Designing a small protein to bind a DUF4274 domain

How can one small protein suit a surface that mixes oily side chains with charged ones? Nonpolar groups favor being covered, while charged groups need water or a partner. That is the problem posed by this DUF4274 domain-containing protein from Bacillales. Every structure and binding effect described here is predicted by computation, and none is measured.

Target sequence: MKKATKIINDRFPFVEEKLATNENLFLATEALDSLNDIEKVFLRLAWFFENPNTESFDLNTLYKSLNDDWLELALECVVLFFKEDTVLIQKPNFSVLREDDDYLNQNQFANYLSDQGLPYNRSKLNVYLNRGLIPEPDLKVANKSYWRLSAVKAFCDKEQLK

Starting binder, 70 residues: MIERRIFFFDISEEEIQFVLQILVALFKSGKERGSKRDEKELEEISEEFSFFIDLIEIFLERRREKREEQ

Modelled complex:
């Protein structure tokens, strides 16, 4: 069993047996018949973790179906599954910003510099970022870099003194 | 290795629903393009997953903090 599935089975010990006895592509409705609504959600979630190539589970319904501690447990399992049990997530280092913060994306950063008369375009900014010649992003969102406006201005001022 | 800091106040119910929708879309995209994509594209998908996973973790931490205050 995957790590996320073990967490579910620790709370719902019937899960391991029901997963092992199900021979269908999808989880059989008979496996659900004896279960309450909470138990059904977690069995379906465990089935998804063990058979992620099927698209039979809609993660969006977790929030609609679960409340309070059950929702928290389910989301913790989802986090664990994507972090530890898949090959899609490596070792993320990562910041998330407030909605009201003044941040520039990489295009806006380059445009700011160009508007101030510096010979920077997206390609040059990419090269400088990769070489460590511009400030590190204050935030990355979906592999996109963001800088605080104050950091962009400070860099611009330093470059203009050259 | 780059360390980054996260600044949150609160994540709303609508924002978590949106995060879950994005995670499903990214997971499907990664599956469809898995071993056939180059390493840079897989890194980008992985970083997108990481961002939205961190949003869920912060949502969970905020809910635990609110319970402890009561």
């Amino acid at each position: 069993m995957k790590k996320a599935t073990k967490i579910i089975n620790d709370r719902f010990p019937f899960v391991e047996e029901k997963l092992a006895t199900n021979e269908n592509l999808f989880l059989a409705t008979e496996a659900l018949d004896s279960l309450n609504d909470i138990e059904k959600v977690f069995l379906r979630l465990a089935w998804f973790f063990e058979n992620p190539n099927t698209e039979s589970f809609d993660l969006n319904t977790l929030y609609k179906s679960l409340n309070d501690d059950w929702l928290e447990l389910a989301l913790e399992c989802v986090v664990l599954f994507f972090k530890e049990d898949t090959v899609l997530i490596q070792k993320p280092n990562f910041s998330v910003l407030r909605e009201d913060d003044d941040y520039l994306n990489q295009n806006q950063f380059a445009n700011y510099l160009s508007d101030q008369g510096l010979p920077y375009n997206r390609s040059k900014l990419n090269v400088y970022l990769n070489r460590g010649l511009i400030p590190e992003p204050d935030l990355k969102v979906a592999n996109k870099s963001y800088w605080r406006l104050s950091a962009v201005k400070a860099f611009c001022d330093k470059e203009q003194l050259k | 290795m780059i360390e980054r800091r996260i600044f949150f106040f609160d994540i709303s119910e609508e924002e978590i629903q949106f995060v879950l929708q994005i995670l499903v879309a990214l997971f499907k995209s990664g599956k469809e393009r898995g071993s056939k994509r180059d390493e840079k594209e897989l890194e980008e998908i992985s970083e997108e997953f990481s961002f939205f996973i961190d949003l869920i973790e912060i949502f969970l931490e905020r809910r635990r903090e609110k319970r402890e205050e009561q």

The binder meets the target mainly through its second and third helices. Each design modifies the best design so far and is compared with it.

Is predicted binding to the target enhanced by the I6T/E43Y/E44L variant?

Result: No, it is essentially unaltered. The binder's Ile6 rests on the target's Val96, while its Glu43 only grazes the target and its Glu44 has no lasting contact. The variant cannot be placed reliably, so its contacts offer no explanation. The starting design stays.

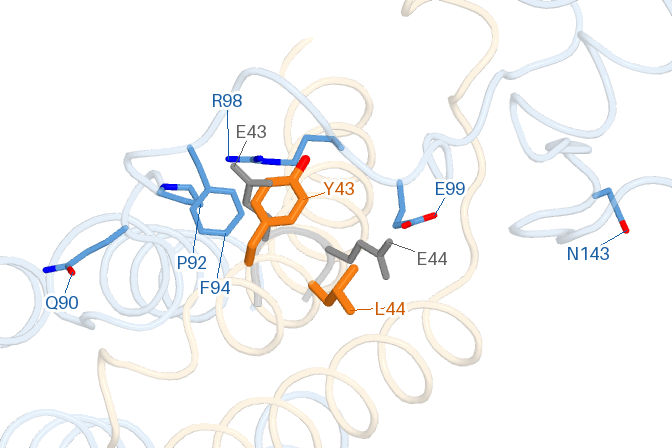
E43Y/E44L near the target's Gln90, Pro92 and Phe94, with old side chains gray, new ones orange and target residues blue. Each close-up shows one of several predicted models, with close polar atoms joined by dashes; only those that persist from model to model count as bonds in the text.

Would F27H/F59D help or hurt the modelled interaction?

Result: Hurt. In the second helix, the binder's Phe27 nestles among the target's Phe48, Pro52, Phe81 and Phe82; in the third, its Phe59 covers the target's Leu75. The variant's position is uncertain, but polar replacements plausibly suit these oily surfaces poorly. Both changes are dropped.

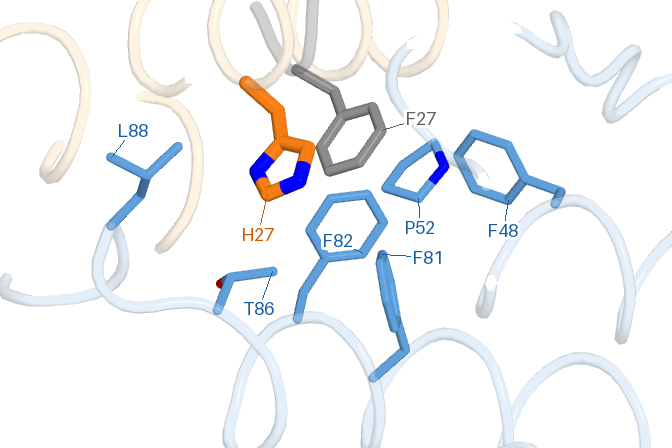
F27H with the target's Phe48, Pro52, Phe81 and Phe82.

Does R5F/V24F reduce the binder's predicted affinity?

Result: No, it seems to increase. The binder's Val24 reaches only the target's Leu59, whereas Phe24 also meets Phe48, Phe57 and Phe82. The larger ring probably fills nonpolar space that valine leaves open. Binder position 5 has no steady contact before or after, though the binder shifts and neither change is tested alone. Both are carried forward.

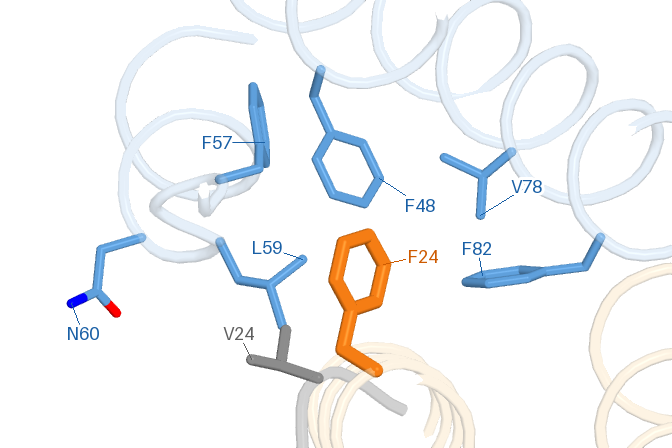
V24F with the target's Phe48, Phe57, Leu59 and Phe82.

Does the K36E/L60K/R67M variant enhance computed binding?

Result: No, it is greatly diminished. The binder's Leu60 lies against the target's Glu72, Leu75 and Glu76, and its Arg67 forms a salt bridge with Glu72; its loop residue Lys36 has no steady partner. No dependable placement emerges. Lysine may cover Leu75 poorly, and methionine cannot form a salt bridge. The changes are discarded.

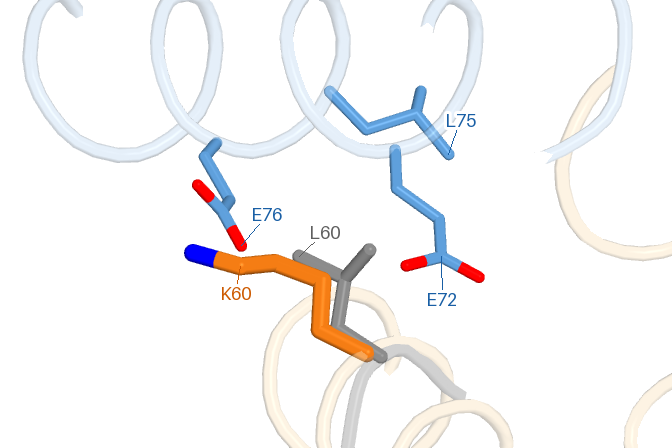
L60K laid onto the earlier pose, with the target's Glu72, Leu75 and Glu76.

Would E13R/E15D/Q17H/F49I help or hurt predicted binding?

Result: Help. The binder's Glu13 merely leans on the target's Leu71. Arg13 adds a salt bridge to Asp68 and hydrogen bonds to the backbone of Tyr63 and Leu66, so a positive charge appears to suit this spot. The binder's His17, like the glutamine before it, touches the target's Tyr63, and now also hydrogen-bonds to Asn60. Its Ile49 adds the target's Ile89 to contacts with Phe82 and Leu88, while its Asp15 stays uninvolved. The changes are kept as a group.

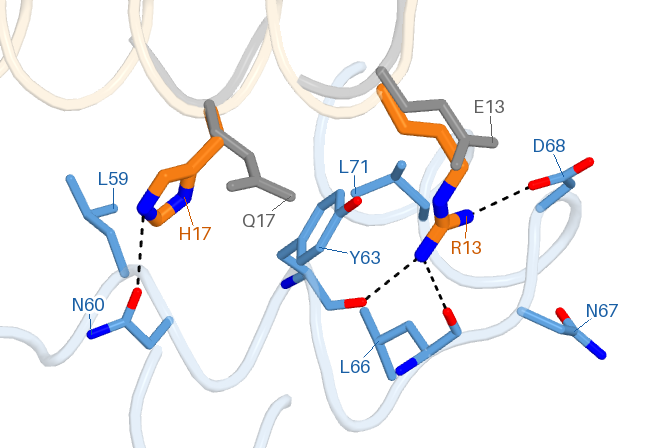
E13R/Q17H with the target's Asn60, Tyr63, Leu66 and Asp68.

Does F24Q/F51M/L60K lower the expected affinity?

Result: Yes, it seems to fall sharply. The binder's Gln24 gains a hydrogen bond to the backbone of the target's Phe57 but gives up packing against Phe48, Phe57 and Phe82, probably a poor trade. Binder Met51 loses the target's Leu139, and binder Lys60 loses the target's Glu72, forming no salt bridge despite the nearby acids. None is retained.

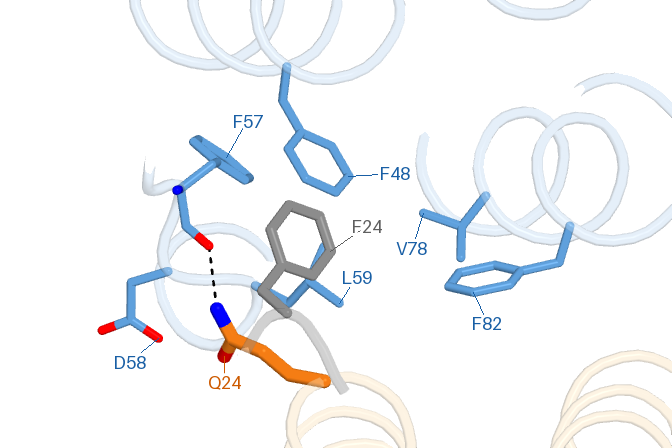
F24Q with the target's Phe48, Phe57, Leu59 and Phe82.

Is modelled binding enhanced by K31L/I53L?

Result: No, it is essentially unaltered. The binder's Lys31 rests on the target's Asn53, which Leu31 only brushes. In the third helix, binder Leu53 keeps the target's Val79 and Phe82 but loses Lys83. Preserving that nonpolar cover may be enough. The best design so far stands.

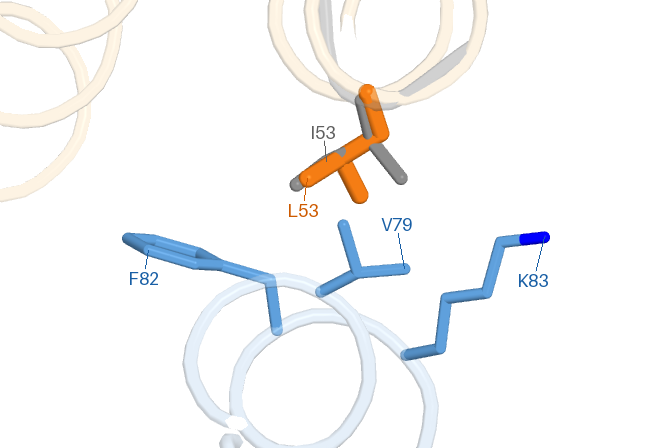
I53L with the target's Val79, Phe82 and Lys83.

Would I2E/R63E/R67D help or hurt the computed interaction?

Result: Neither, really. The binder's Arg63 forms salt bridges with the target's Asp68 and Glu72, and its Arg67 with Glu72. Both replacements put a negative charge near Glu72, while binder position 2 loses a glancing contact. The contacts do not explain why this costs so little; perhaps water screens these charges near the helix end. The changes are left behind.

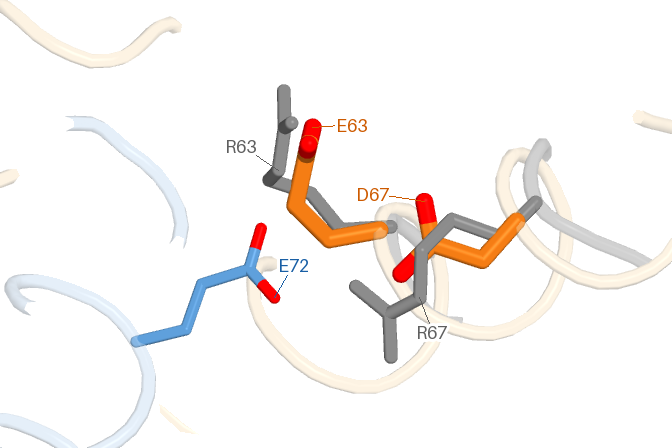
R63E/R67D with the target's Glu72.

Does M1Q/L23Y/I49K reduce predicted affinity?

Result: Yes, it seems to drop steeply. The binder's Leu23 and Ile49 both touch the target's Phe82, and Ile49 also covers Leu88 and Ile89; binder Met1 has no lasting contact. The variant lacks a reliable pose, but a charge on this oily patch, or crowding by tyrosine, could be responsible. All are rejected.

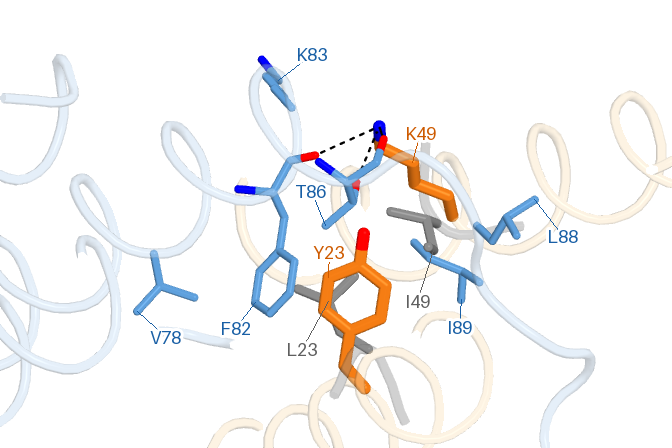
I49K/L23Y with the target's Phe82, Leu88 and Ile89.

Is predicted binding enhanced by the I16S/F18I/K31Q variant?

Result: Yes, it is enhanced. Binder position 16 trades packing on the target's Leu75 for hydrogen bonds with Tyr63. Where the binder's Lys31 simply touches the target's Asn53, Gln31 hydrogen-bonds to it and to the backbone of Pro52. Binder position 18 loses the target's Val141. Well-placed polar groups at both ends of this stretch of helix may outweigh the lost packing. All three changes are carried forward.

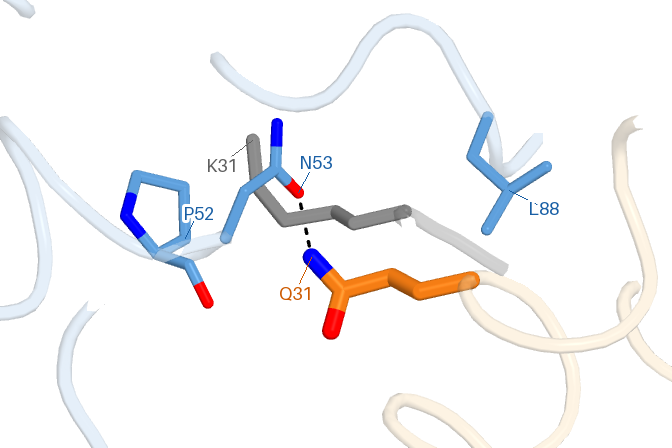
K31Q with the target's Pro52 and Asn53.

Would R4Q/F8W/I49Y/L60Y help or hurt modelled binding?

Result: Hurt. The binder's Tyr60 keeps leucine's partners and adds the target's Val79, but its Tyr49 loses the hold that isoleucine has on the target's Ile89. Binder positions 4 and 8 stay uninvolved. Tyrosine may fit position 49 badly, although the changes cannot be separated. They are dropped.

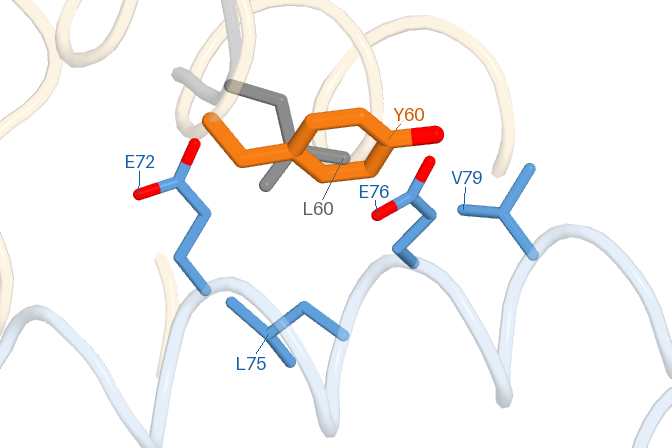
L60Y with the target's Glu72, Leu75, Glu76 and Val79.

Does D10L/S16V/F27T weaken the computed affinity?

Result: Yes, it seems to decrease greatly. The binder's Thr27 touches the target's Phe82 and Leu88 but cannot reach Phe48, Pro52 or Phe81, probably leaving that cluster poorly filled. Binder Val16 swaps hydrogen bonds with the target's Tyr63 for packing on Leu75, and binder position 10 loses a faint contact. None is kept.

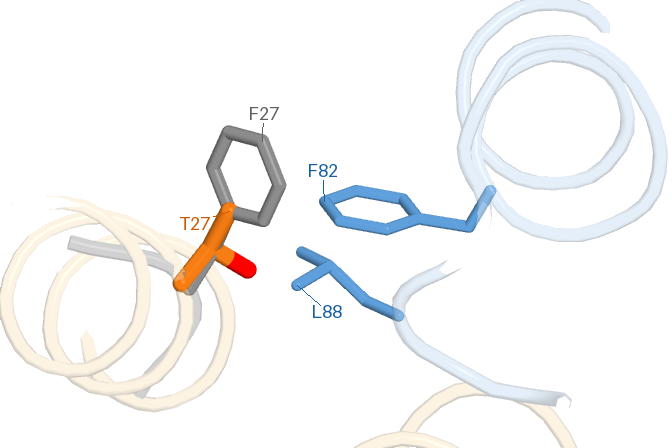
F27T with the target's Phe82 and Leu88.

Does the E3H/I6L/E57V variant enhance expected binding?

Result: No, it is essentially unaltered. Binder positions 3 and 6, in the first helix, have no steady partners before or after. The binder's Val57 still rests on the target's Val79 but loses glutamate's salt bridge to Lys83, suggesting that this bridge is dispensable. The best design so far remains.

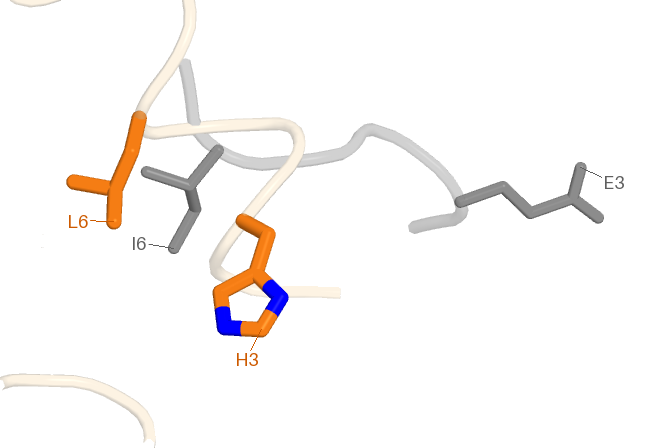
I6L/E3H, with no target residue close enough to be drawn.

Would F8Y/F27A/L55R/I56R help or hurt the predicted interaction?

Result: Hurt, badly. Alanine removes the binder's Phe27 ring from the target's aromatic cluster, and arginine brings a charge where the binder's Ile56 covers the target's Leu75 and Val79. Either could be costly, though no trustworthy pose shows which. The binder's Phe8 and Leu55 have little or no contact to lose. The changes are discarded.

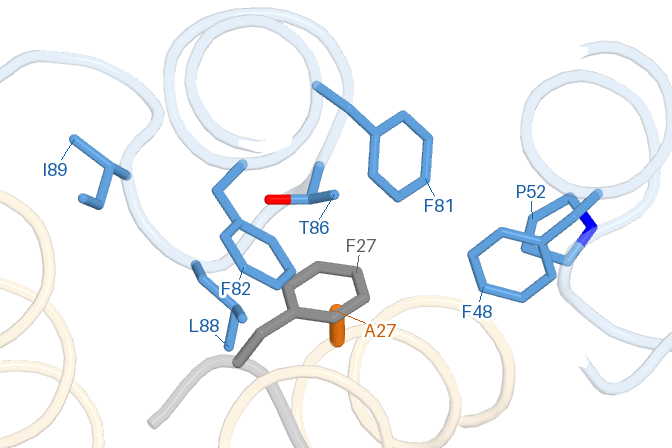
F27A with the target's Phe48, Pro52, Phe81 and Phe82.

Does M1S/I53V/R67K reduce the modelled affinity?

Result: No, it seems to increase. The binder's Val53 keeps isoleucine's contacts with the target's Val79, Phe82 and Lys83, and its Ser1 stays free. Binder Lys67 pairs with the target's Asp69 as well as Glu72, and as the pose shifts, binder Arg64 pairs with the target's Glu76. Better charge pairing may contribute, though the earlier charge reversal argues for caution. All three are kept.

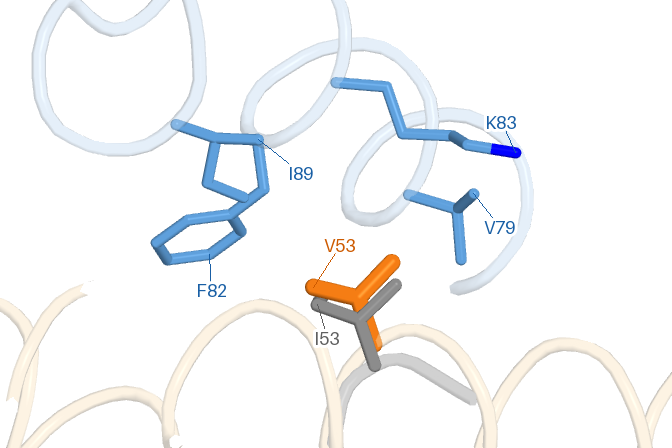
I53V with the target's Val79, Phe82 and Lys83.

Is computed binding enhanced by I22Q/L42Y/E47Q?

Result: No, it is essentially unaltered. None of the original binder residues has a steady contact. The binder's Tyr42 now hydrogen-bonds to the backbone of the target's Val87 and touches Leu88, its Gln47 grazes the target's Asp100, and its Gln22 stays free. Why the added contacts bring no gain is unclear. These changes are not adopted.

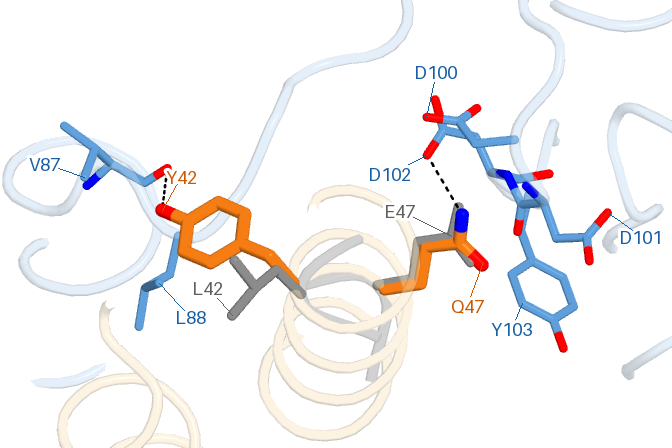
L42Y/E47Q with the target's Val87, Leu88 and Asp100.

The best design overall combines R5F/V24F, E13R/E15D/Q17H/F49I, I16S/F18I/K31Q and M1S/I53V/R67K. It is predicted to bind far better than the start, with a confidently modelled interface.

Final sequence: SIERFIFFFDISREDSHIVLQILFALFKSGQERGSKRDEKELEEISEEISFFVDLIEIFLERRREKKEEQ

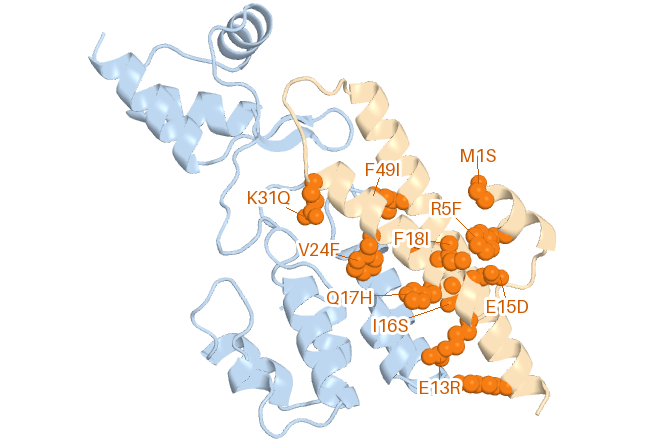
The final complex, with the target pale blue, the binder pale orange and side chains that differ from the start as orange spheres.

What does this target want? The predictions favor a nonpolar center, with phenylalanines at binder positions 24 and 27 against the target's cluster around Phe48 and Phe82. Beside them, binder Leu20, Leu23, Ile49, Val53, Ile56, Phe59 and Leu60 cover the target's Leu59, Leu75, Val79, Phe82, Leu88 and Ile89.

Around that center, they favor polar partners: binder Arg13, Ser16 and His17 near the target's Asn60, Tyr63 and Asp68, and binder Gln31 near the target's Pro52 and Asn53. Positive residues at binder positions 63, 64 and 67 complement the target's acids, though reversing the charges at 63 and 67 is tolerated.

The predictions argue against small or polar replacements at binder positions 24 and 27, and against charges at 49, 56, 59 and 60. Each was tried only alongside other changes, so the recurring pattern is firmer than the verdict on any single residue.